# Side chains at the interface of a minibinder for segregation and condensation protein B

The starting design is a 68-residue minibinder with three helices, and it has no reliably predicted place on its target, segregation and condensation protein B from Fructilactobacillus fructivorans. All structures and outcomes here are computed, and none has been tested at the bench.

Target sequence: MNLMAEIEALLYVSGDAGMTIKQLMKLTSKSESEVQREVDALKKRYASTQFGLCILQNGDIIHMSTKREYADVVQKFVKADDDLLTQSALETLTIIAYKQPVTRIEVDNVRGVNSSISIRNLLTQNLIKVNGEKNEPGKPKLYGTTDLFLSAFNLEKIDDLPELDEGKDPKDYVQIFDDEMKPLEDQ

Starting binder, the chain that receives the substitutions: MTRLEKMIEKRLKSDNKEIRETAQELKNAYEGWKKARKSGDKKEAKKLEGRMELILVTLIIAINAAKR

Predicted structure:
């Protein structure tokens, strides 16, 4: 079997969560240097402008993603169905975006309701991913946003989100919208 | 009408479903907050302030997503 093709297939099925070098070594029965060499070859292959996908590596975690230059067409896909996000899912997504990495219980605490269904929907839509496990009893999953989230919500990076100030008067947030509105005293 | 009320009414008329629905949730929380303040229910008012903050940030995200 072709090692590069095996790694490609594994990165495809693992999705945005990706795989570590050690996981790839175990599954393919190959050395670290062999796996890294073929990962580097995959990165180079996908760098061609003929492909809409890329191979990203953050430390030992490798995953397949869409290239940023295709964010516009990807956004059209995400928004093709007006019913993609319920209000509950959008609230849940907001909390995860701002507080990631975060567990479901931590999301529930902010929302005051159970977020299991919303999290499942967001995972299905590939707007969030499992980033790992919290080191405590039960080893609850930690959630974070995906590259698709950035594309779908017109962000270049997560830091582009507006800052939150705890305890801020709700009226203070209205200033963010005033740039898009007529003067309030237009009578 | 206050600045907040004018913003809510504008977003209720948005072509974007997520913006409209989020604006409706904001309106509901705001009306509840006013009622709680008028009746002196400090616990409910504080709860609704937190709710309104979450909805406002959610609305910002929905609007940002709709810009393109």

1. Would you expect T58R, in helix 3, to loosen the binder's already uncertain hold? Yes, the predicted hold loosens. The arginine variant has no dependable pose either, so no contacts can explain why, and T58 stays.

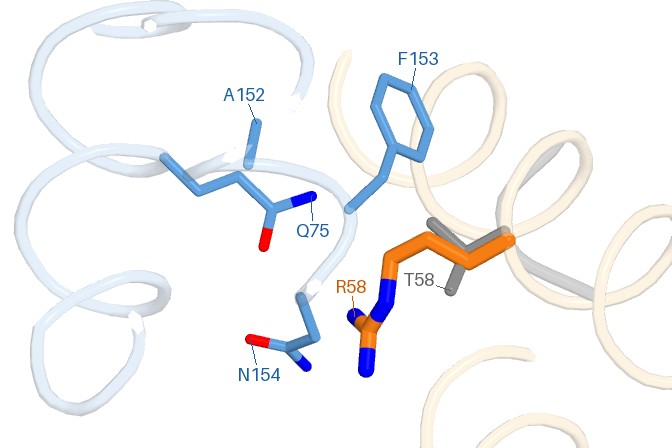
T58R near target Q75, A152, F153 and N154, with the old binder overlaid on the new pose (old side chain gray, new one orange, target residues blue). The close-ups each come from a single predicted structure, whose polar contacts are dashed; the text counts only contacts that most of the models share.

2. R3N replaces a helix 1 arginine that has no established partner: keep or toss? Either, as predicted binding hardly changes. The binder still finds no definite site, and R3 remains.

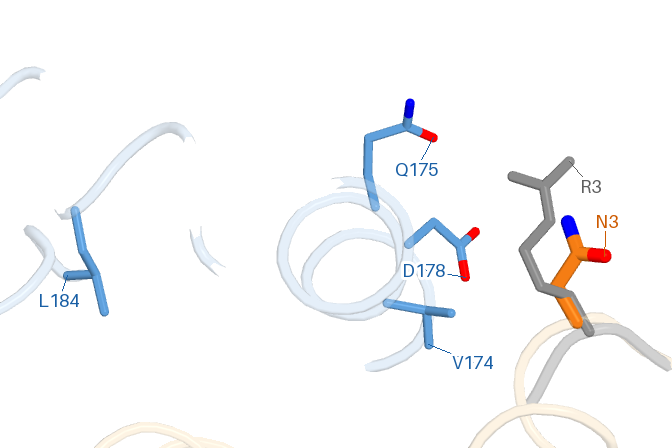
R3N with target V174, Q175, D178 and L184.

3. True or false: I60A, trimming a helix 3 isoleucine in this unplaced binder, would improve binding? True, the prediction improves, making this the best design so far. The binder now settles into position, with A60 against target F177. The smaller side chain may let the helix approach more closely.

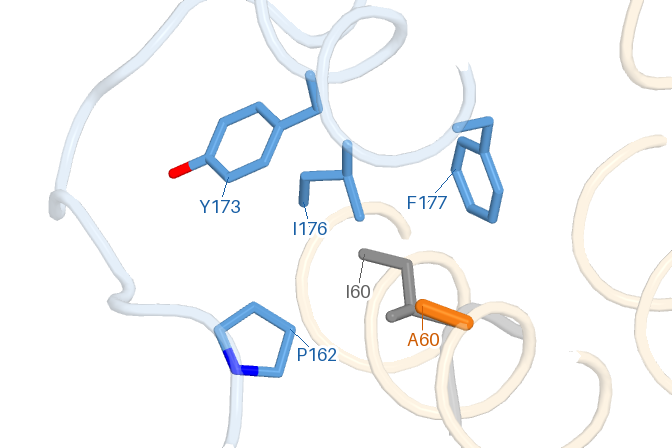
I60A with target P162, Y173, I176 and F177.

4. Binder M1 sits at the chain's tip with no lasting target contact. Would you expect M1P to weaken the grip? No, the modelled grip is about the same, and M1 stays. Proline is equally uninvolved. Elsewhere, binder K17 gains a salt bridge to target D83, while binder A65 loses a backbone hydrogen bond to target K79.

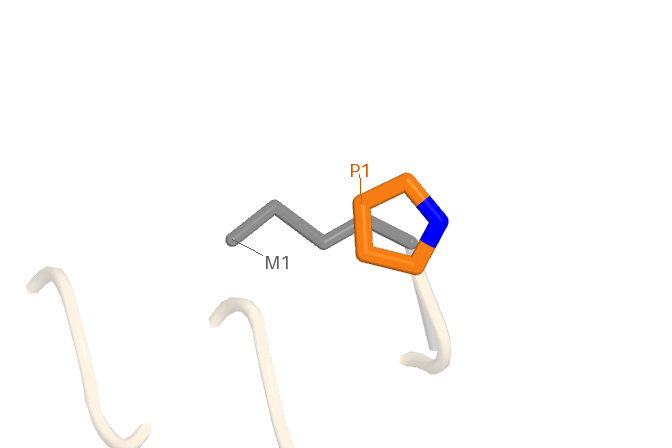
M1P, with no target residue near enough to draw.

5. In helix 3, L56 rests against target Y173 and F177, and binder I63 also meets that phenylalanine. L56E with I63M: keep or toss? Toss; predicted binding worsens. The pose becomes uncertain again. A charge against aromatic rings could be costly, but the two substitutions cannot be judged separately.

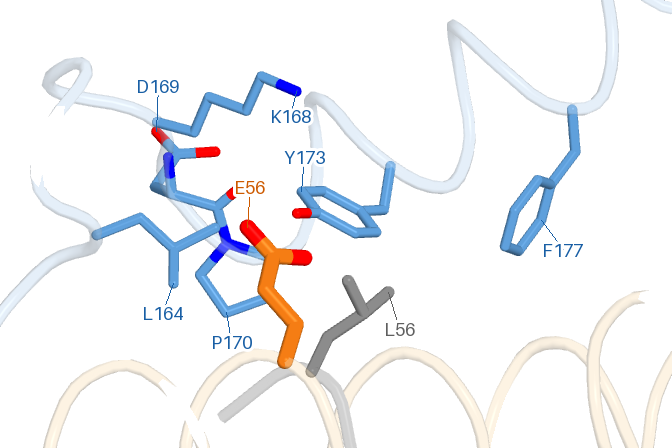
L56E with target L164, K168, D169, P170, Y173 and F177.

6. Binder I61, in helix 3, nestles among target T94, F153 and L161. True or false: I61L would outperform the best design so far? True, it is predicted to bind better and is carried forward. Leucine touches the same residues, so the contacts don't explain the gain, though its different branching may fit this largely hydrophobic patch better.

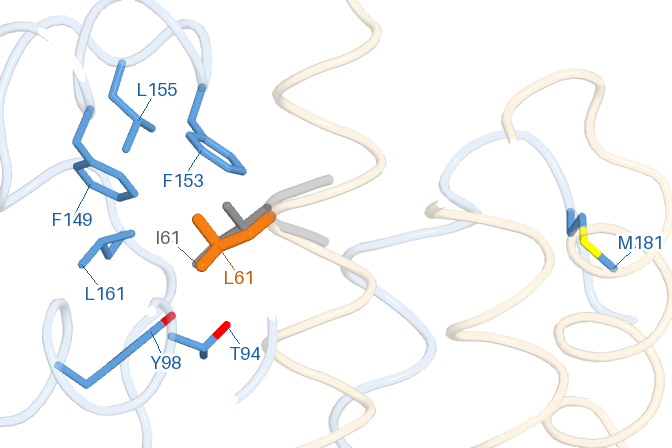
I61L with target T94, Y98, F149, F153, L155, L161 and M181.

7. Late in helix 3, N64 hydrogen bonds to the backbone of target F153 and N154. Would you expect N64S to loosen the hold? Yes, the computed hold loosens, so N64 stays. Serine still bonds to both, but reaches N154 through its own backbone, and binder L61 loses touch with target L161. Asparagine's longer amide probably spans this gap better.

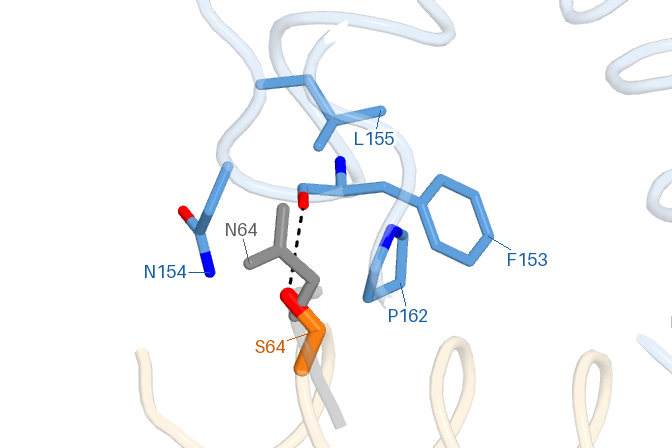
N64S with target F153, N154, L155 and P162.

8. In helix 3, L54 lies against target T94 and I95, while binder T58 touches target L90 and E91 and hydrogen bonds to T94. L54S with T58L: keep or toss? Toss; predicted binding is far worse. No reliable pose remains. Losing a hydrophobic contact, a bonding hydroxyl or both could be responsible.

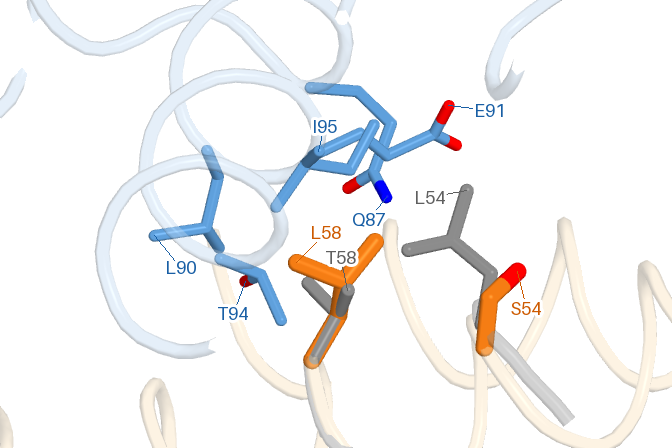
L54S and T58L overlaid on the earlier design's pose, with target Q87, L90, E91, T94 and I95.

9. Binder R3 touches target V174, and binder T58 still sits by target L90, E91 and T94. True or false: R3K with T58L would bind better? False, it is predicted to bind far worse, and neither is kept. The binder again loses its footing. Suspicion falls on T58L, common to both pairs, although it is not tested alone.

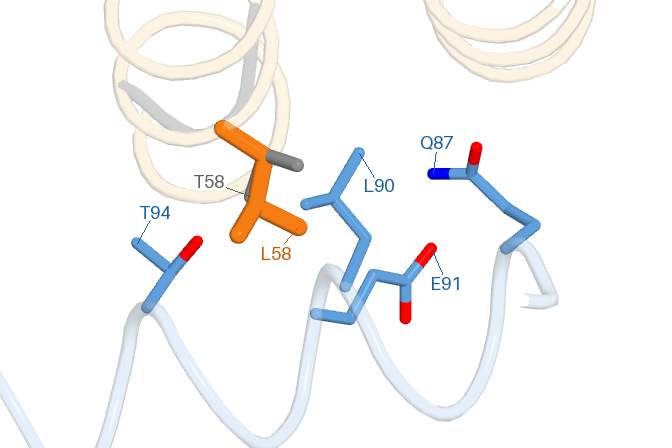
T58L overlaid on the earlier design's pose, with target Q87, L90, E91 and T94.

10. In helix 2, E21 only grazes target Q87. Would you expect E21R to weaken the grip? No, the predicted grip tightens, and R21 is kept. Arginine lies along target T86 and Q87, hydrogen bonding to Q87 and the backbone of L85. Its reach and hydrogen bond donors probably help, though contacts also reshuffle around binder E18, L54 and L61.

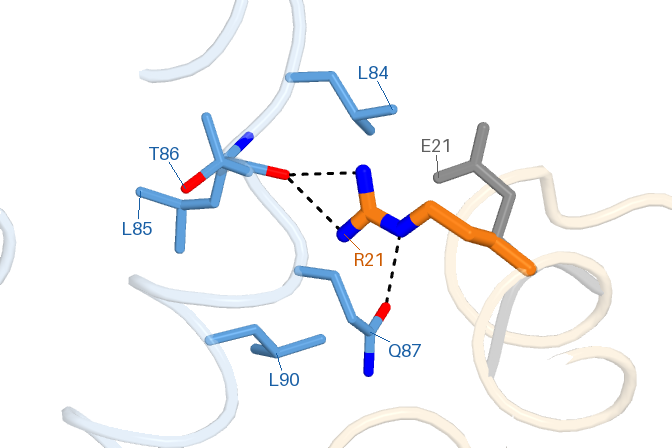
E21R with target L84, L85, T86, Q87 and L90, the old binder overlaid on the new pose.

11. Binder T58 now fits against target L90, E91 and T94, keeping its hydrogen bond to T94. T58Y: keep or toss? Toss; modelled binding falls sharply. The variant cannot be placed with confidence. Tyrosine has a hydroxyl too, but on a bulky ring, which suggests that this spot needs threonine's compact shape.

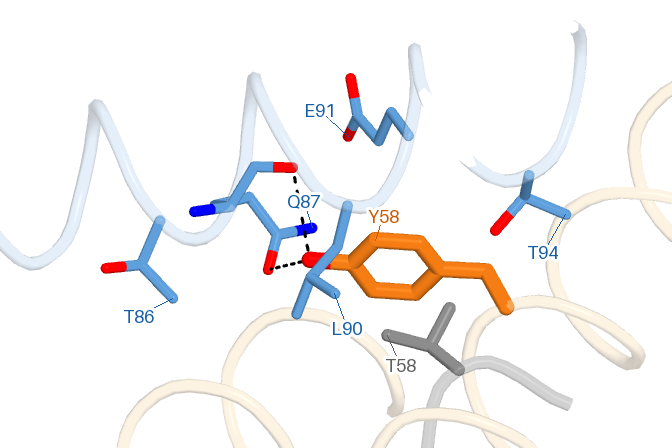
T58Y with target T86, Q87, L90, E91 and T94.

12. At the binder's tail, R68 forms a salt bridge with target D72. True or false: R68K would beat the best design so far? True, predicted binding improves, and K68 is carried forward. Lysine trades the bridge for a hydrogen bond to target Q75. Binder M7 picks up target M181, and binder L54 switches from target E91 to T94, so the benefit may be indirect.

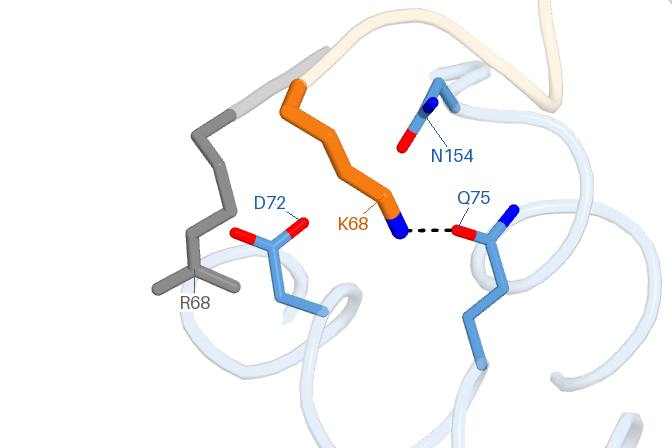
R68K with target D72, Q75 and N154.

13. Binder M1 still has no regular partner. Would you expect M1P to loosen this updated design's hold? No, the predicted hold is essentially unchanged, and M1 remains. Proline makes no lasting contact either, which probably explains the tie, although binder L54 slips back from target T94 to E91.

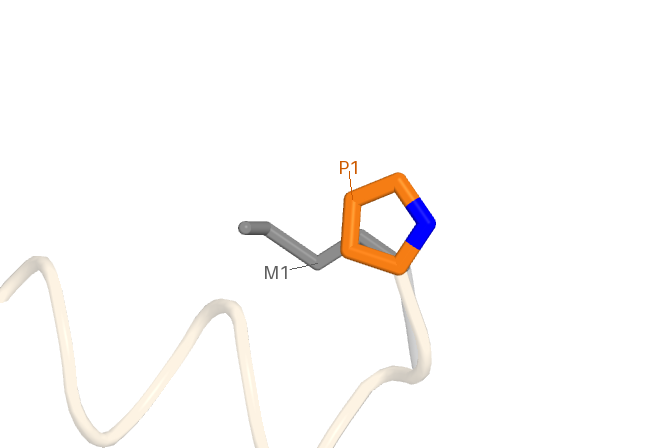
M1P, with no target residue within drawing range.

14. Near the end of helix 3, A65 touches target F153 and makes a backbone hydrogen bond to target N154. A65E: keep or toss? Toss; computed binding is much worse. The binder no longer has a clear position, plausibly because a larger, charged side chain cannot fit where alanine's methyl group sits.

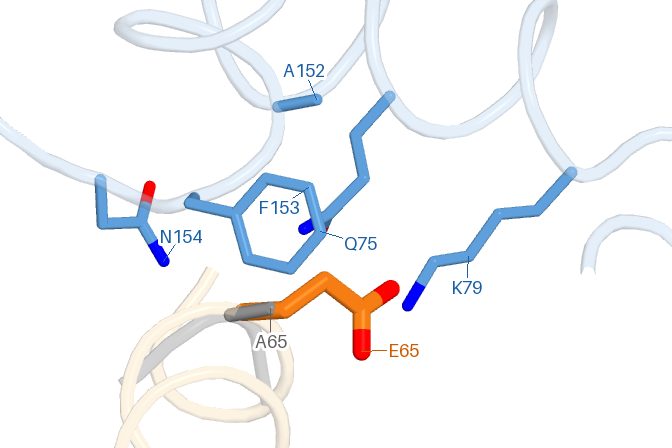
A65E overlaid on the earlier design's pose, with target Q75, K79, A152, F153 and N154.

15. Binder A60 rests on target F177. True or false: A60Y would outperform the best design so far? False, it is predicted to underperform, so A60 stays. Tyrosine reaches target P162, I176 and F177, but binder L4, L56 and T58 lose packing against target V174, P170 and T94, respectively. As with isoleucine here, bulk seems to compromise the wider fit.

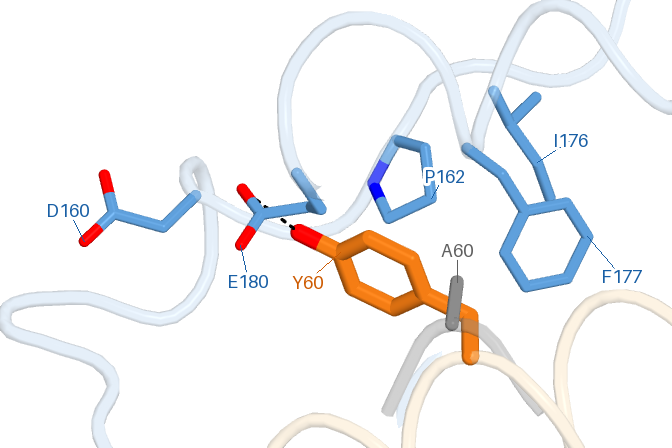
A60Y with target D160, P162, I176, F177 and E180.

16. In helix 3, I55 just brushes target E91, while binder V57 contacts target T94, Y98 and L164. Would you expect I55L with V57D to loosen the hold? No, the predicted hold tightens, and both are kept. The pose shifts, with L55 against target E91 and D57 against target Y98. Binder R3 gains a salt bridge to target D172, while binder L4 and M7 give up earlier contacts. Either substitution could drive this apparently better seating.

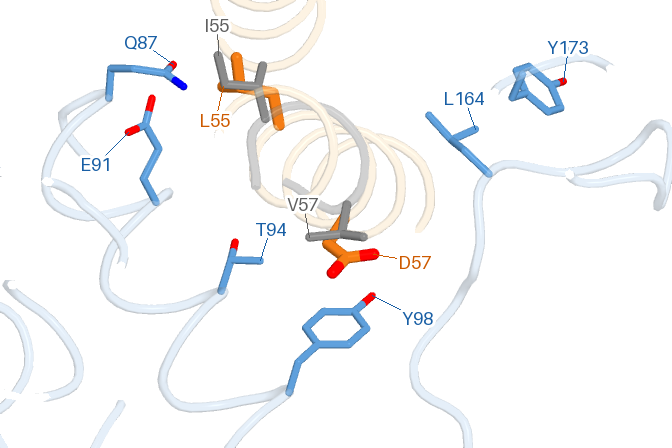
I55L and V57D with target Q87, E91, T94, Y98, L164 and Y173.

17. In helix 2, R37 leans on target M181. R37Y: keep or toss? Either; predicted binding is about equal, and R37 stays. Tyrosine only skims target F177, E180 and M181, suggesting that this position contributes little.

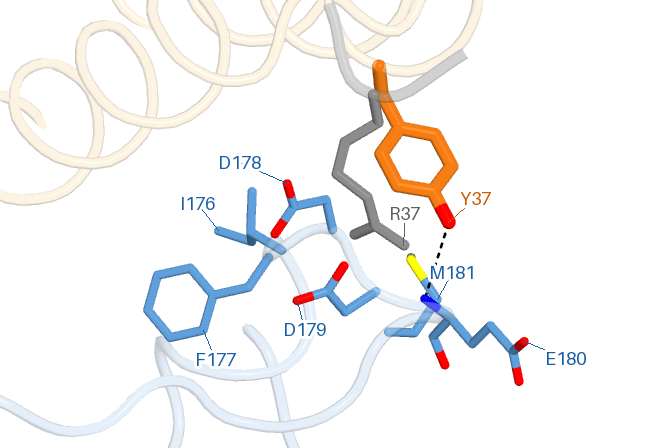
R37Y with target I176, F177, D178, D179, E180 and M181.

The best design overall carries E21R, I55L, V57D, I60A, I61L and R68K. It has a confidently modelled interface and is predicted to bind far better than the start.

Final binder: MTRLEKMIEKRLKSDNKEIRRTAQELKNAYEGWKKARKSGDKKEAKKLEGRMELLLDTLALAINAAKK

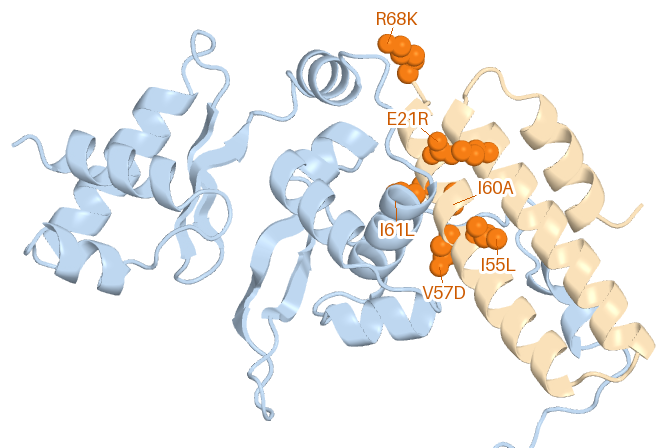
The whole final complex, with the target pale blue, the binder pale orange and side chains that differ from the start as orange spheres.

What does this target want? The predictions favor a binder whose helix 3 carries most of the interface. That means leucine at 61 against target T94, F149, F153 and P162, compact threonine at 58 bonding to target T94, and asparagine at 64 reaching the backbone of target F153 and N154. Small alanines suit positions 60 and 65, the former ending up against target P162, E163 and L164. Binder L54 adds hydrophobic contact with target T94 and I95, and binder L55 and D57 are favored as a pair.

Beyond that helix, the predictions favor arginine at 21, bonding to target L85 and Q87, and lysine over arginine at 68, while the substitutions tried at 1 and 37 matter little. They argue against bulk at 58 or 60, serine at 64 and glutamate at 65. Polar replacements for the binder's leucines at 54 and 56 also look risky, though that evidence comes only from paired substitutions.